The target, the DUF4174 domain-containing protein from Belliella: MGMLMLCFLMFEIEKQDTIVDLDQLKWKNRIVLFFPKEKEFDYDFTDSLLVEIKDRKIVYIIFNEEIESNREVNISDKYLNELTSKYKMGSRKDCWILIGLDGGVKLKEESKPDWRLILQTVDTMPMRIRETRNNL
The starting binder, a minibinder of 89 residues: SEEEEFLFELEDKEIGEYFRAYEITLPSGKKKYRFSFRDKNGKEESVIISEEAFEPFASHVETLGLDDLKKAFESAKKNGKPDLKLLGL

All structures and outcomes described here were computed; none was measured. The site on the target combined a greasy patch with a strongly basic one. W27, L101, M125, P126 and M127 supplied the hydrophobic surface, R30, K106, R128, R130 and R133 the positive charge, and D102 and E131 some negative charge. The starting binder met it with strand 1 and helix 1. On strand 1, L7 and F8 rested against W27, F8 also reached M127, and L10 covered P126, M127 and R130. E11 hydrogen-bonded to R130 through its backbone, and D12 formed a salt bridge with the same arginine. On helix 1, E62 formed a salt bridge with R30, V61 lay against W27, and S59 and T63 met K106. Each mutant below was compared with the best design so far, called the reference.

The first mutant combined L7→M, L10→A and E62→D. Should these swaps be made, recognition of the target was predicted to deteriorate greatly, and the reference stayed as it was. In the reference, the E62 side chain bridged to R30 and hydrogen-bonded to the backbone of L101. The mutant gave no trustworthy placement, so its new contacts are unknown. Lost hydrophobic bulk at position 10 may have contributed, but the three swaps cannot be separated.

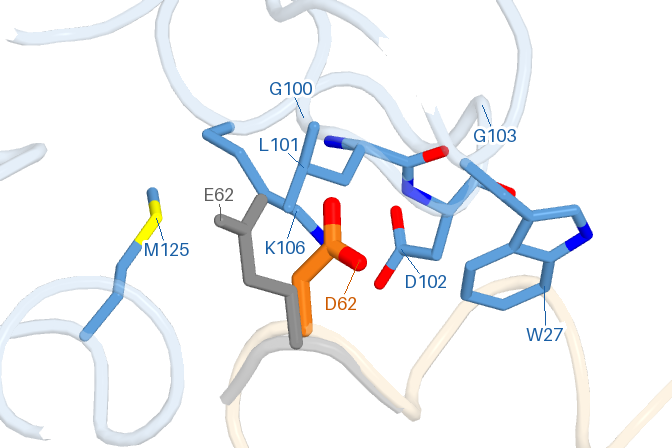
E62→D on the binder, with the old side chain gray, the new one orange and target residues blue, including W27, L101, D102 and K106; the mutant is laid onto the earlier pose. These views use one predicted model apiece and draw its polar contacts as dashes; a bond that most other predictions lack is treated as absent in the text.

L10→A was then made alone. The swap in the binder was expected to lower affinity for the target by a large margin, and it was not kept. L10 had covered P126, M127 and R130, whereas A10 touched only R130, and F8 lost M127 as well. The likely reason is size: alanine is too small to fill the space leucine had occupied.

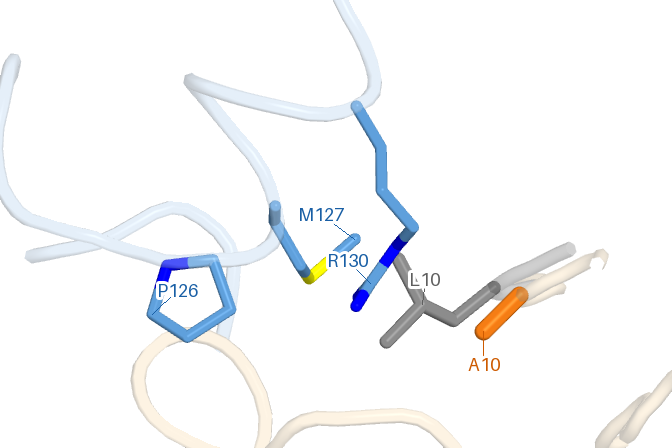
L10→A on the binder, beside P126, M127 and R130 of the target.

The next mutant carried F8→Y, E11→Y and L64→M. Relative to the reference, these swaps made the predicted interaction with the target much weaker, and the reference stood. Y8 kept both W27 and M127, and position 64 kept its marginal contact with P126. At position 11, the backbone hydrogen bond to R130 gave way to a glancing contact, and L10 lost M127. Replacing an acid with a neutral side chain near R130 may have hurt, though the swaps were not tested apart.

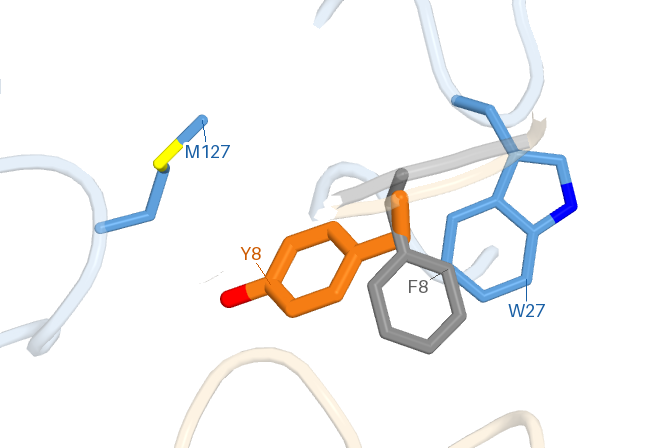
F8→Y on the binder, beside W27 and M127 of the target.

E9→D, L10→K and E11→D came next. Introduced into the binder, they gave a predicted affinity that was severely compromised, and none was carried forward. No reliable pose emerged to show what replaced L10's hydrophobic contacts or E11's backbone bond. Lysine at position 10 would have brought positive charge towards R130, so repulsion is a plausible cause, but the shared result does not isolate it.

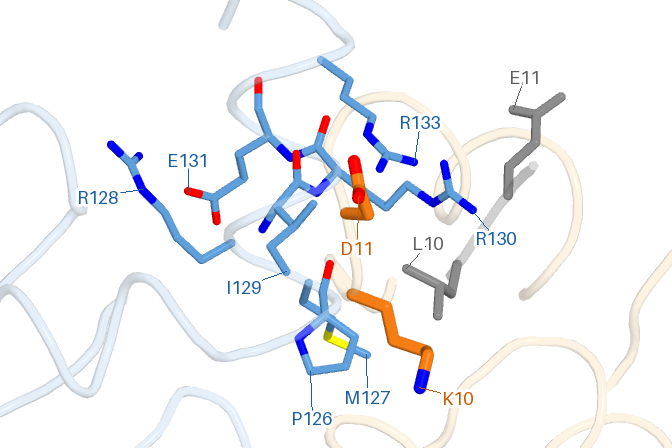
L10→K and E11→D on the binder, laid onto the earlier pose beside P126, M127, R130 and R133 of the target.

A21→G changed a residue on strand 2. Per the model, binding after this swap moved upward relative to the reference, and G21 was carried into the new reference. Neither alanine nor glycine had a steady contact with the target, so the contacts do not explain the gain.

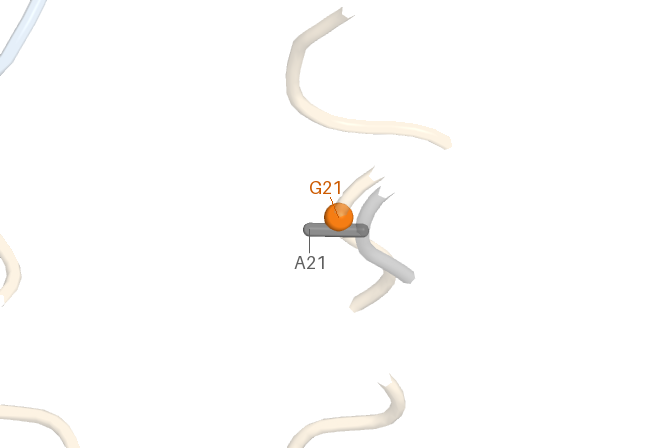
A21→G on the binder, with no target residue close enough to be drawn.

E9→D was now tested by itself on strand 1. Regarding the target, this mutant was predicted to be a worse binder than the reference, so E9 was retained. E9 had only a slight contact with M127, while D9 formed a salt bridge with R130. The gained bridge would suggest the opposite result, and the listed contacts do not account for the loss.

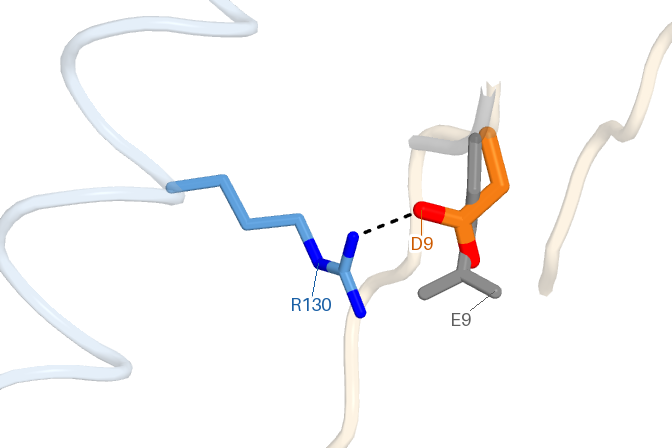
E9→D on the binder, beside R130 of the target.

F8→K replaced the aromatic residue facing W27 and M127. Should this swap be made, recognition of the target was predicted to deteriorate greatly, and F8 remained. The new pose was too uncertain to read. Since this was the only change, a charged side chain probably suited this hydrophobic spot poorly.

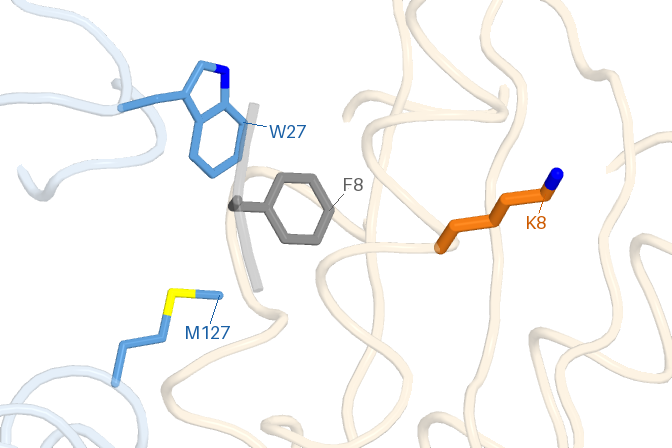
F8→K on the binder, laid onto the earlier pose beside W27 and M127 of the target.

L7→W, S59→K and H60→Q were combined next. Together in the binder, they were expected to lower affinity for the target sharply, and the reference was unchanged. L7 had rested against W27, the backbone of S59 had bonded to K106, and H60 had lain at the edge of D102 and K106. What became of these contacts could not be modelled with confidence. A lysine at position 59 would face the like charge of K106, one possible reason among three swaps.

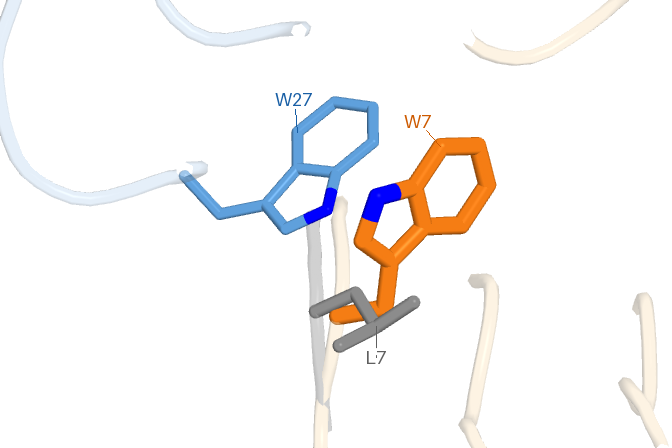
L7→W on the binder, laid onto the earlier pose beside W27 of the target.

The following mutant joined E2→D, L10→Q and E11→D. Relative to the reference, these swaps made the predicted interaction with the target stronger, and all three entered the new reference. Position 2 had no steady target contact before or after. L10 gave up its hydrophobic contacts with P126 and M127, but the Q10 side chain hydrogen-bonded to the backbone of P126 and still lay against R130. D11 formed salt bridges with R130 and R133, and its backbone bonded to R133. E62 also gained a backbone-to-backbone hydrogen bond with M127, though it now sat near the like charge of E131. The added charge pairing at position 11 may explain the gain, but the swaps were not separated.

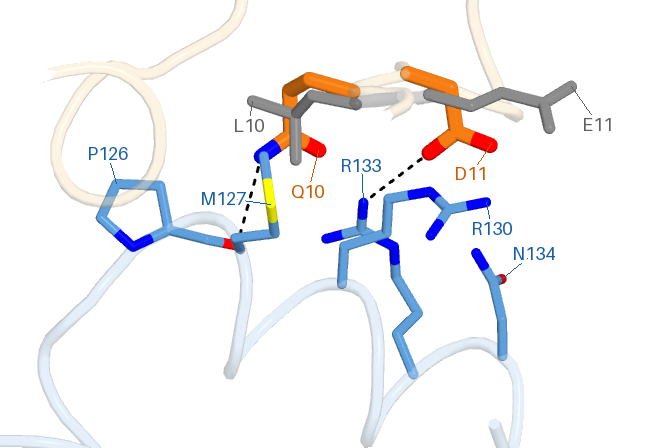
L10→Q and E11→D on the binder, beside P126, M127, R130 and R133 of the target.

F8→L, Q10→D and E62→A were then introduced into the binder. They gave a predicted affinity that was badly compromised, and the reference held. E62 had been its busiest residue, bridging to R30, bonding to L101, D102 and M127, and touching M125. The mutant's own contacts could not be assigned. Alanine cannot provide the negative charge that had paired with R30, a likely part of the loss, although the swaps at positions 8 and 10 may also have mattered.

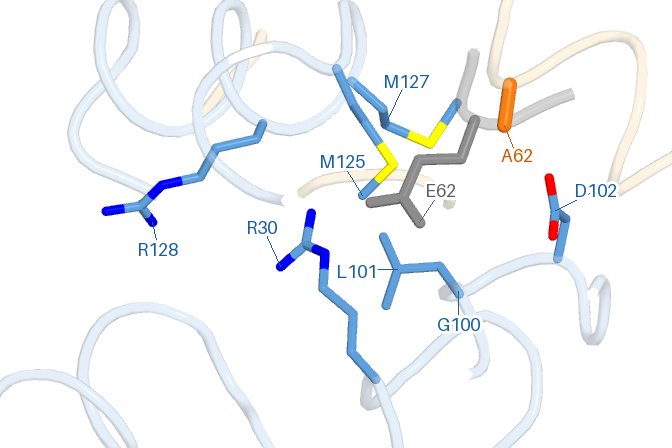
E62→A on the binder, laid onto the earlier pose beside R30, L101, D102 and M127 of the target.

F8→Y, E9→G and D11→P formed the next mutant. Per the model, binding after these swaps moved far downward relative to the reference, and they were dropped. In the reference, E9 and D11 both formed salt bridges with R130, and D11 formed another with R133. Where the mutant's residues would lie remained unclear. Removing two negative charges from this basic patch probably cost binding, but F8→Y came with them.

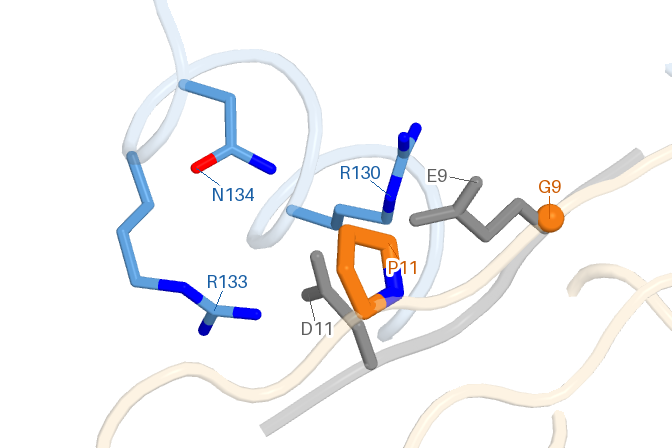
E9→G and D11→P on the binder, laid onto the earlier pose beside R130, R133 and N134 of the target.

S59→P changed helix 1 alone. Regarding the target, this mutant was predicted to be a far worse binder than the reference, and S59 stayed. The backbone hydrogen bond to K106 survived the swap. The differences lay elsewhere: Q10 lost its bond to the P126 backbone and its contact with R130, touching the P126 side instead, and E62 no longer lay against R30. The contacts do not show how a change at position 59 led to these losses.

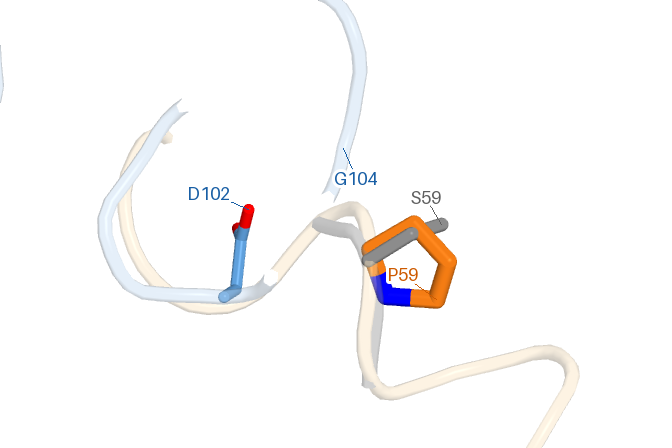
S59→P on the binder, beside D102 and G104 of the target.

Q10→I, D11→E and I48→E were tried together. Should these swaps be made, recognition of the target was predicted to deteriorate greatly, and the reference was kept. I10 rested against M127 but lost the bond to P126, and E11 had only a marginal contact with R130 where D11 had bridged to both R130 and R133. E62 lost its backbone bond with M127, while H60 gained one to D102. Position 48, on strand 4, had no steady target contact either way. Lost polar and charged contacts on strand 1 may account for the drop, though I48→E could also have contributed.

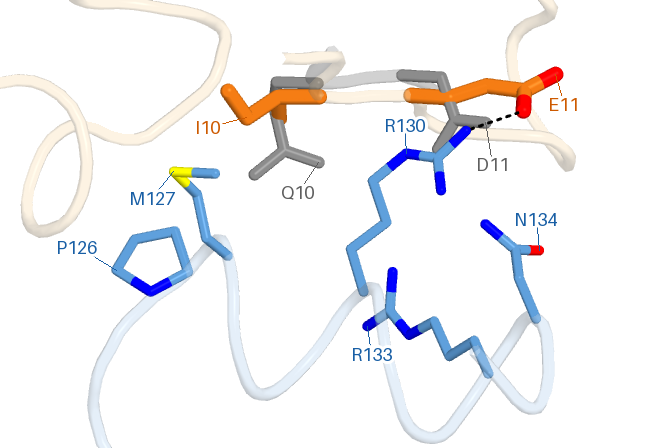
Q10→I and D11→E on the binder, beside P126, M127, R130 and R133 of the target.

F8→M, E9→K and D11→E followed on strand 1. Together in the binder, they were expected to lower affinity for the target strongly, and the reference was not replaced. E9 had been paired with R130, and lysine would reverse its charge. Repulsion there is a reasonable inference, but the model offered no dependable pose, and the other two swaps remain possible causes.

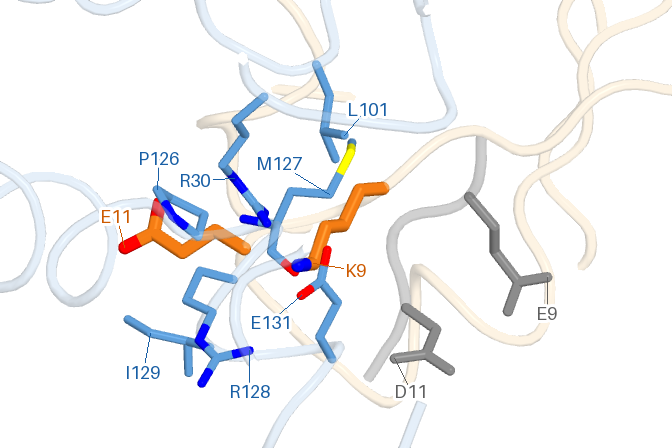
E9→K and D11→E on the binder, laid onto the earlier pose beside R30, P126, M127 and E131 of the target.

L7→M, V61→R and L64→F were combined next. Relative to the reference, these swaps made the predicted interaction with the target far weaker, and none was adopted. V61 had lain against W27 while its backbone bonded to D102, and L64 had only brushed P126. The fate of those contacts was unresolved. Arginine's large, charged side chain may have fitted poorly against W27, but its effect was not isolated.

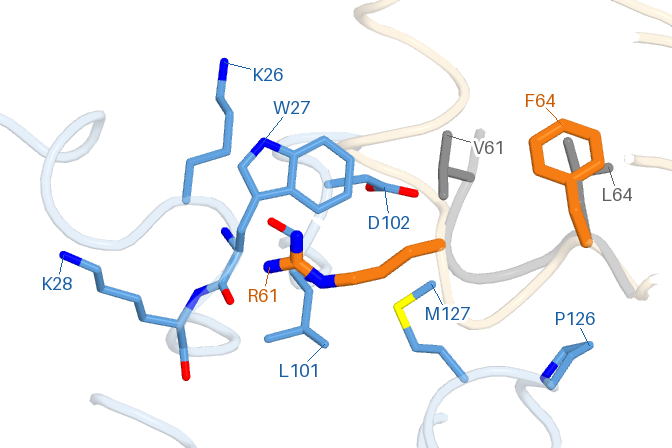
V61→R and L64→F on the binder, laid onto the earlier pose beside W27, L101, D102 and P126 of the target.

G65→T altered the loop after helix 1. Introduced into the binder, it gave a predicted affinity that was improved, and T65 joined the reference. Position 65 had the same slight contact with P126 before and after. Elsewhere, D11 hydrogen-bonded to N134, K13 lay against N134, and V61 reached M127. These gains agree with the result, but the contacts do not show how T65 produced them.

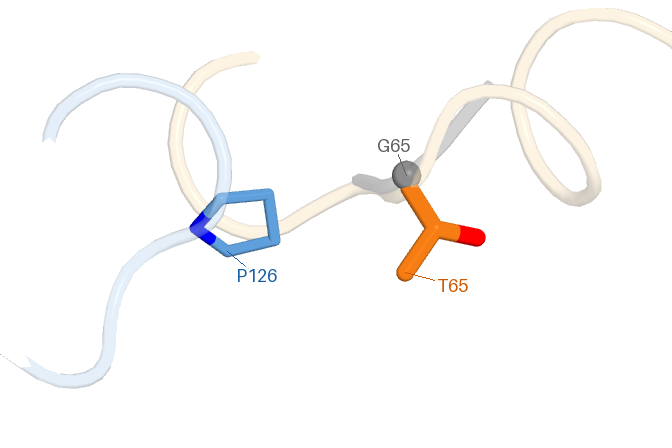
G65→T on the binder, beside P126 of the target.

The best design carried E2→D, L10→Q, E11→D, A21→G and G65→T, and was predicted to be far better than the start: SDEEEFLFEQDDKEIGEYFRGYEITLPSGKKKYRFSFRDKNGKEESVIISEEAFEPFASHVETLTLDDLKKAFESAKKNGKPDLKLLGL

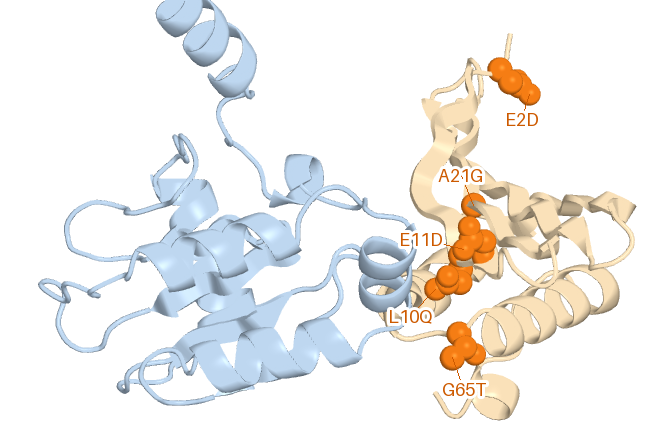
The whole complex, with the target pale blue, the binder pale orange and the side chains that differ from the start shown as orange spheres.

The predictions favored a binder that covered the greasy patch and matched the basic one with acids. Position 8 carried much of the first task. Phenylalanine suited W27 and M127, and lysine alone was strongly disfavored; tyrosine, leucine and methionine appeared only in losing combinations. L7 and V61 also met W27, and hydrophobic side chains remained the favored choice there, although their replacements were never tested alone.

For the arginines, the favored pattern was glutamate at position 9 and aspartate at 11. Shortening E9 to aspartate was unfavorable by itself, even with a salt bridge to R130. D11 paired with R130 and R133 in the best design, but its benefit arrived alongside other swaps, and E11→D had also appeared in a losing mutant. Position 10 favored glutamine in the company of D11; alanine in place of the original leucine was clearly poor. At position 62, glutamate joined R30 to the surrounding loop, while aspartate and alanine occurred only in losing combinations.

S59 was best left alone, since proline there was strongly disfavored. G21 and T65 each helped on their own, for reasons the direct contacts leave open. The main things to avoid were a charged side chain facing W27 and, more tentatively, added positive charge near R130 or K106.